Substitutions in a nanobody against arsenate reductase

The target is arsenate reductase from Bacteroidota: MTITVWHLSTCSTCSRILKELGLSDSNATLKDIKTDPVTKEELESMKANVGSYKALINGRSMQFRTMDKKARDLGEDEAKELLLSHYAFLKRPVIKIDDTYFVGNSKKIVAAAKSKLNHD

The starting nanobody, numbered sequentially along its chain: EVQLVESGGGLVQAGGSLRLSCAASGFTFIYFAMGWYRQAPGKQRVVVASIFIGEPPEYPDSVKGRFTISRDNAKNTVYLQMNSLKPEDTAVYYCAKRTWARGIEDHWGQGTQVTVSS

Here is the predicted structure of the unmutated complex.
């Protein structure tokens, strides 16, 4: 089982989720998205797995509030542009377990990641 | 295509002030962090100010308190107000569009010369 986590080390929600899933003590590879920026290739792999760039957007970022803009109104080219521009726009954590991605901090996503970790 | 055009450089005596401007086009300006860099002769280009929407500007200690970066998102323009200038501030100053994701080149303008005489 190969596990990679893209997170933000200053994000308490990320830390809580990693602890809940038992990933803090690290057979997993942990990447802080601020200090270890994602590559274009990593973003494209995430997009291919979840189906859209818009699905990767952190719509609750301070930047959206300041721009008076809603993530749901983004086109795909726009969402890609934002994701390449700054780590603030990427949902976190992003948890890759083998070939499956779990993106964001919702209870449903965290529960799905926990089920995958406990499966075979 | 991305275009960044700096202006406002020149010759100024120590203790003086200059305001640099950077007109940006070819990208969605408000989405990107912007920066000012400088390169003195024979030295590496170094950041002197950065700005991103929703966050406070950042400066290295060498210019903190003397330089102020600002942006006008309606005009797609970045500014650098430089006060209390010193001879060691002499350099070519570049405006930059900063891209976070690795494997993508940042964009710079052609630069504007700032010369501070003693």

All structures and binding effects here come from computation rather than experiment.

1. The first design is F52Y/G54Y, in CDR2. Binder F52 rests against target Q63, H86 and F89, while G54 grazes target M62, Q63 and T66. The pair is strongly disfavored by the calculation. No reliable binding arrangement emerges; crowding is plausible, but neither substitution can be blamed alone.

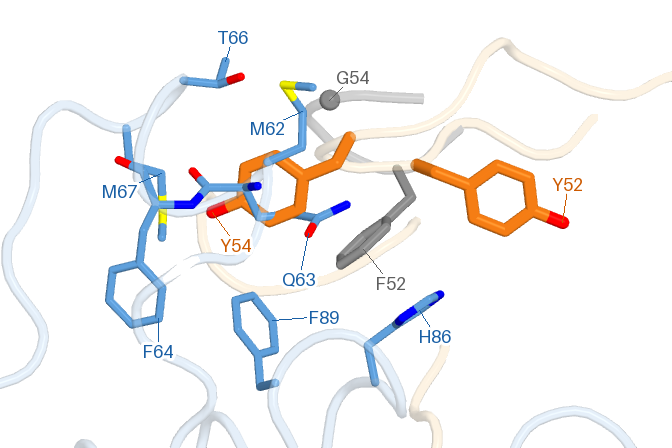
F52Y/G54Y overlaid on the parent's pose near target Q63, T66 and H86, with old side chains gray, new ones orange and target residues blue. These views use one predicted model apiece and draw its polar contacts as dashes; the discussion ignores those that don't recur across predictions.

2. G54L/R102Y enlarges the same glycine and replaces a CDR3 arginine. R102 forms a salt bridge with target D36, touches P37 and T39, and pairs its backbone with V38 and K40. This design comes out far behind in the prediction. The complex cannot be modelled with confidence, and added bulk or lost charge could each contribute.

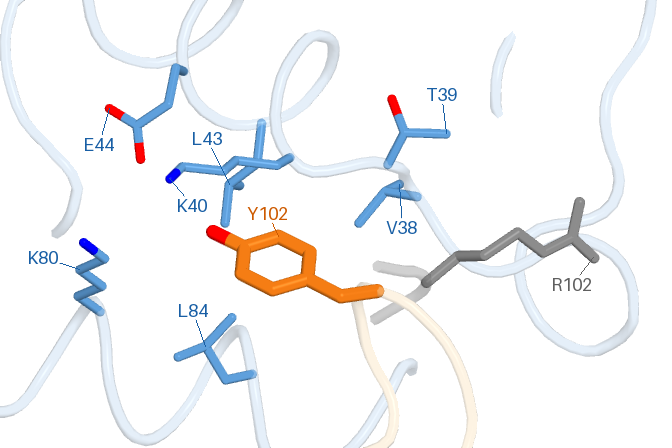
R102Y beside target V38, T39 and K40.

3. T28S removes a methyl group from a CDR1 threonine that makes both side-chain and backbone hydrogen bonds to target E81. The calculation disfavors it. Serine keeps the hydroxyl yet holds no lasting contact, which suggests that threonine's branching orients the residue for bonding.

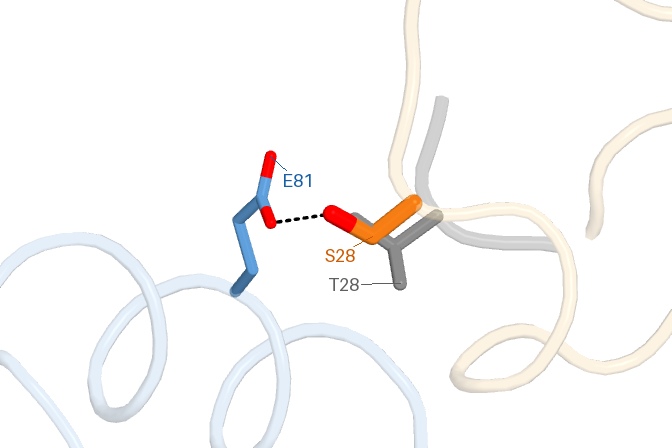
T28S next to target E81.

4. F52M puts a flexible chain in place of the ring lying against target Q63, H86 and F89. It comes out behind the parent. M52 reaches only H86, and neighboring binder I53 loses its hold on target Q63. The broad ring probably both covers this patch and steadies the loop.

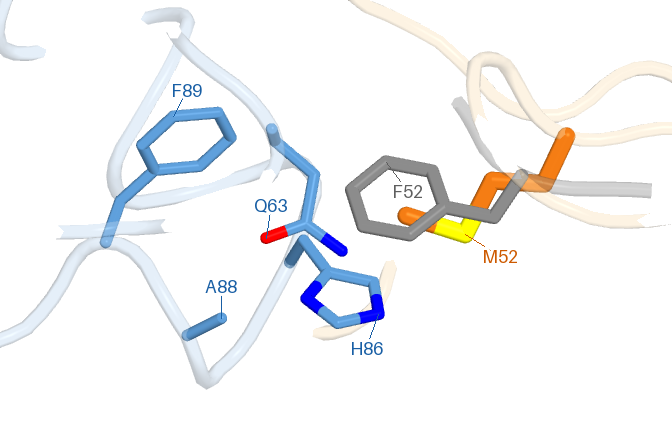
F52M with target Q63, H86, A88 and F89.

5. Y31F/A101L alters CDR1 and CDR3. Y31 contacts target M67, E78, E81 and L82, with a hydrogen bond to E78 and a backbone bond to S85; A101 touches target L84 and pairs with its backbone. The design is favored and becomes the parent. F31 trades E78 for target K69, while L101 gives up the backbone bond but touches target K40, L43 and L84. Added nonpolar contact may outweigh the lost bonds, though the two effects are not separated.

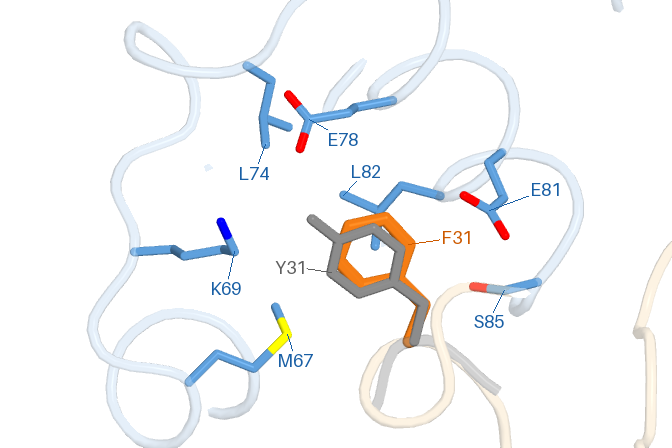
Y31F among target M67, K69, E78, E81 and L82.

6. G54L now appears alone, at a glycine that only brushes target M62 and T66. The prediction puts it far behind. L54 meets target Q63, but binder E55 loses its hydrogen bond to that residue and F52 leaves target A88. The loop seems to need glycine's small size or backbone freedom, which could also account for designs 1 and 2.

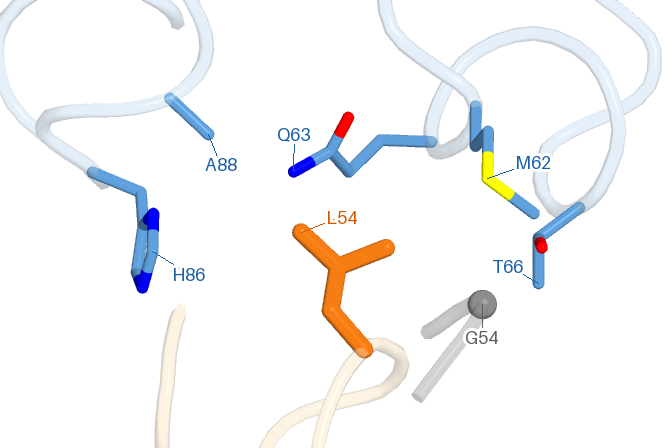
G54L near target M62, Q63 and T66.

7. F31R/F32K exchanges two rings for positive charges. F31 lies against target M67, K69, E81 and L82, and F32 against target E81 and S85. The calculation heavily disfavors the pair and yields no dependable complex. Nearby glutamates apparently do not make charge a substitute for aromatic packing.

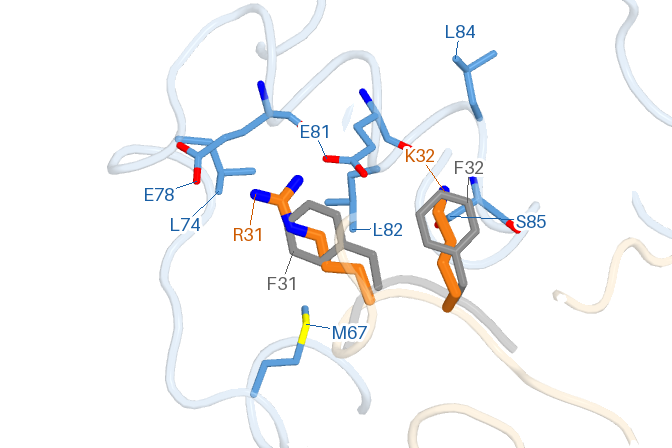
F31R/F32K overlaid on the parent's pose by target M67, E81, L82 and S85.

8. F52Y/R98H adds a hydroxyl to the ring touching target Q63, H86, A88 and F89, and replaces a CDR3 arginine that just reaches target S85. This design comes out behind. Neither new residue keeps a stable contact, and binder I30, F31 and E55 also lose contacts, despite some gains elsewhere. The hydroxyl may fit this patch poorly, although H98 could share responsibility.

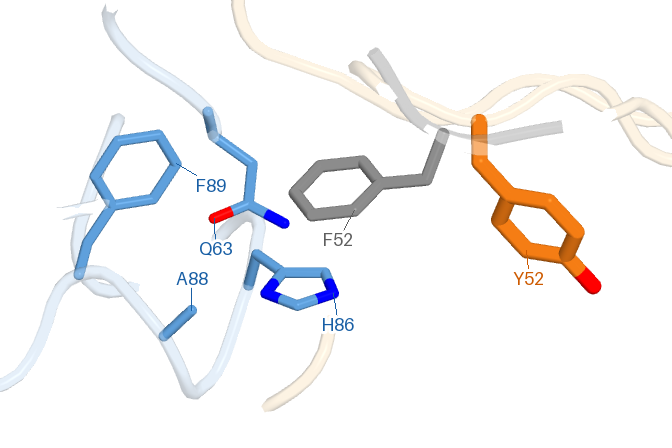
F52Y facing target Q63, H86, A88 and F89.

9. R98V/L101A replaces the arginine skimming target S85 and returns the leucine on target K40, L43 and L84 to alanine. It comes out ahead in the prediction, and both substitutions are carried forward with F31. V98 still hardly meets the target, but A101 and W100 regain backbone bonds to target L84, and binder I104 touches it again. The smaller residues may together let CDR3 settle more closely.

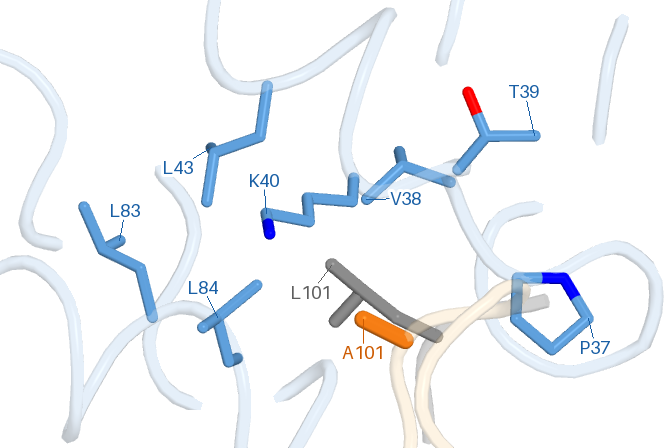
L101A beside target K40, L43 and L84.

10. F31D/V98L changes the ring now contacting target M67, K69, E78, E81 and L82, along with the valine near target S85. The result is strongly disfavored. Its placement on the target is uncertain. Aspartate would plausibly lose packing and repel the two glutamates, but the effect of L98 is unknown.

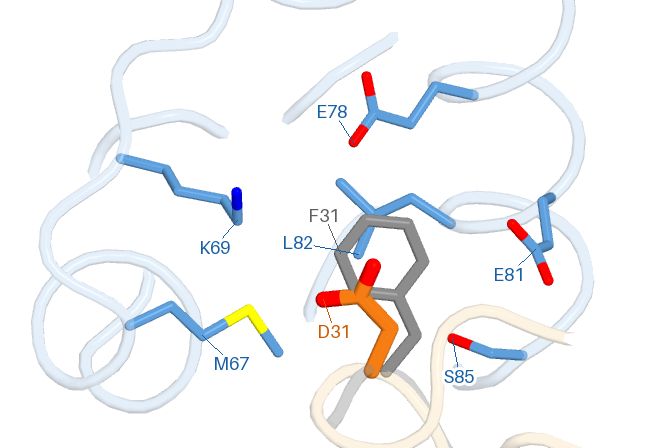
F31D overlaid on the parent's pose near target E78, E81 and L82.

11. F31T/I104D shrinks that same ring to threonine and puts a charge where isoleucine leans on target K40 and L84. The design falls far behind the parent, with no convincing bound structure. Removing two hydrophobic contacts at once is a likely cause.

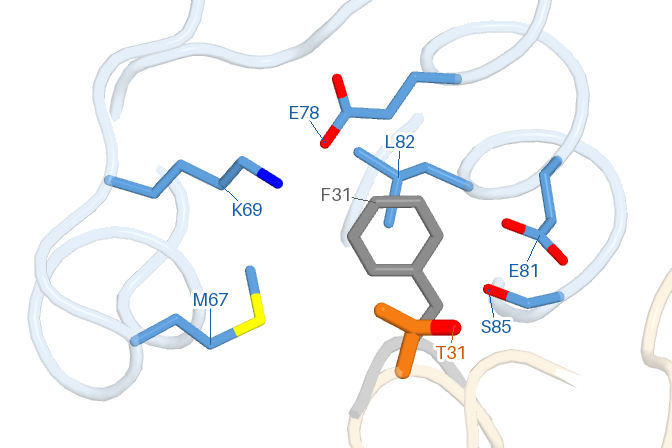
F31T with target M67, K69, E81 and L82.

12. R102L replaces the arginine that pairs with target D36 and lies along P37 and T39. It is disfavored by the calculation. Leucine preserves the packing and the backbone bonds to target V38 and K40, so the missing salt bridge is the most direct explanation.

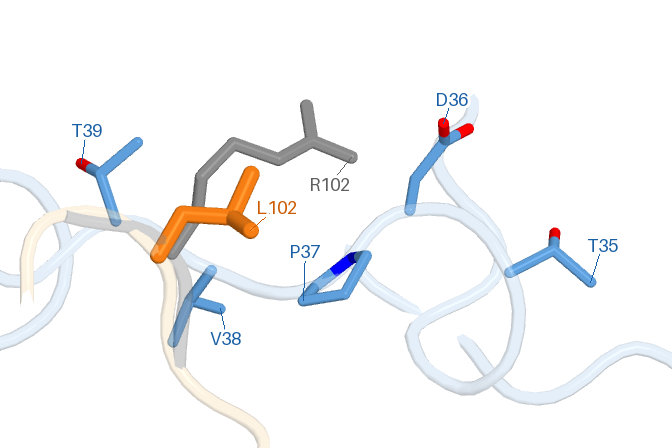
R102L near target D36, P37 and T39.

13. F32Y/I53P changes the ring on target E81 and S85 and the isoleucine on target Q63, T66 and M67. In the prediction it trails by a wide margin. Y32 gains a hydrogen bond to E81 while binder T28 loses both of its own, and P53 retains only T66. The hydroxyl may compete with T28, and proline may distort CDR2; either could matter.

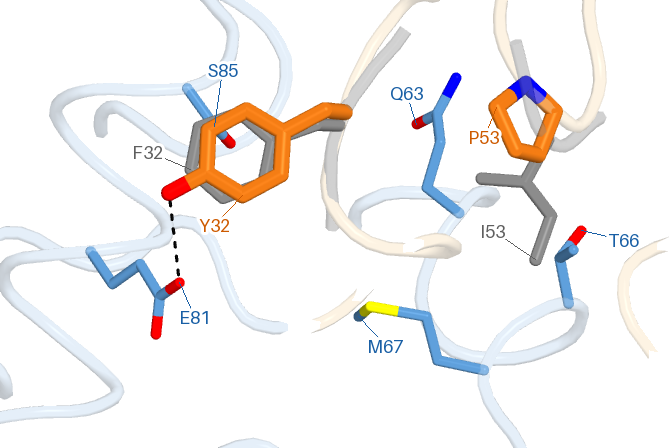
F32Y/I53P with target Q63, T66, M67, E81 and S85.

14. I30W enlarges a CDR1 residue whose only partner is target M67. The calculation favors it, making this the new parent. W30 spans target Q63, F64, M67, K69 and F89, while F31 cedes M67 and K69. Binder F52 regains target A88, I53 recovers its backbone bond to Q63, and framework N73 reaches M67. The large indole probably fills space that isoleucine leaves open.

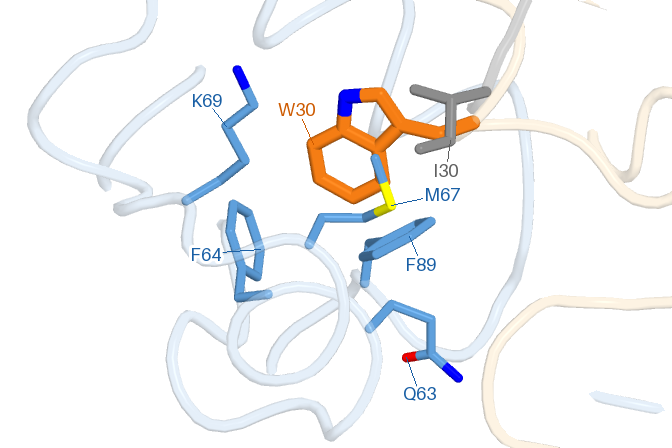
I30W among target Q63, F64, M67, K69 and F89.

15. W30F/W100Y reduces both that indole and the one in CDR3. W100 contacts target I33, P37, V38, L83, H86 and Y87, donates a hydrogen bond to the I33 backbone, and pairs its own backbone with L84 and S85. The design comes out far behind. F30 touches just target Q63, T66 and M67, Y100 just S85, H86 and Y87, and binder T28 releases target E81. The smaller rings seem unable to span these sites, though their separate costs are unknown.

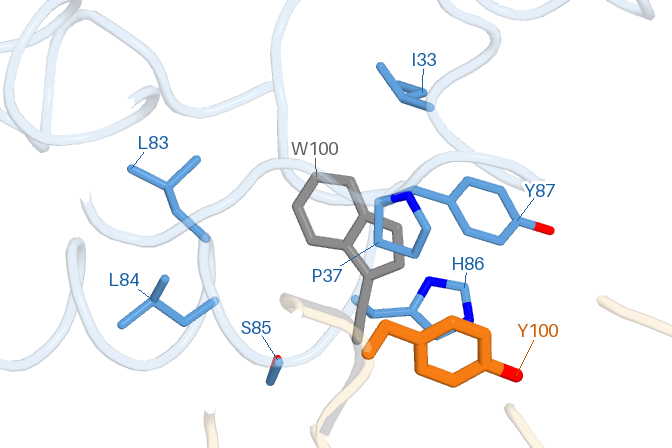
W100Y with target I33, P37, S85, H86 and Y87.

16. F52I/W100Y again replaces the tryptophan reaching from target I33 to Y87, now together with the ring on target Q63, H86, A88 and F89. It is sharply disfavored by the calculation. Without a trustworthy structure the contacts cannot explain why, but the result agrees with earlier losses involving these positions.

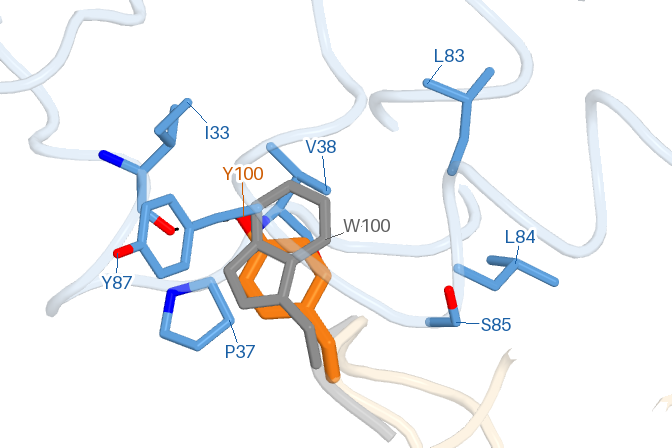
W100Y near target I33, P37, V38, L83 and Y87.

The best overall is design 14, which carries I30W/Y31F/R98V and comes out far ahead of the start in the prediction: EVQLVESGGGLVQAGGSLRLSCAASGFTFWFFAMGWYRQAPGKQRVVVASIFIGEPPEYPDSVKGRFTISRDNAKNTVYLQMNSLKPEDTAVYYCAKVTWARGIEDHWGQGTQVTVSS

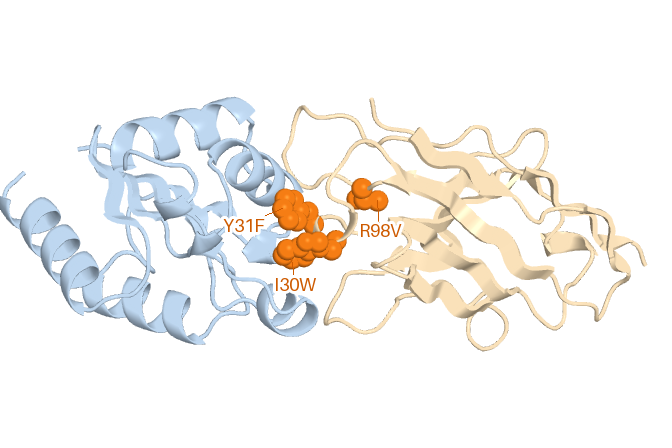
The final complex, with the target pale blue, the binder pale orange and the I30W/Y31F/R98V side chains as orange spheres.

The predictions favor a binder that presents large aromatic surfaces. In CDR1, that means tryptophan at 30 against target Q63, F64, M67, K69 and F89, and phenylalanines at 31 and 32 along the helix bearing target E81 and S85. In CDR2, F52 and I53 cover the area around target Q63. In CDR3, W100 bridges the target's I33 loop and the region from L83 to Y87, supported by small A101 and hydrophobic I104, with valine at 98 at the edge of the interface.

They also favor two polar anchors: threonine at 28 for target E81, and arginine at 102 for target D36. They disfavor bulk in place of G54 and every tested replacement of F52. Designs with charged or small polar residues at 31, lysine at 32, proline at 53, tyrosine at 100 or aspartate at 104 also fare poorly, although that evidence comes only from paired substitutions.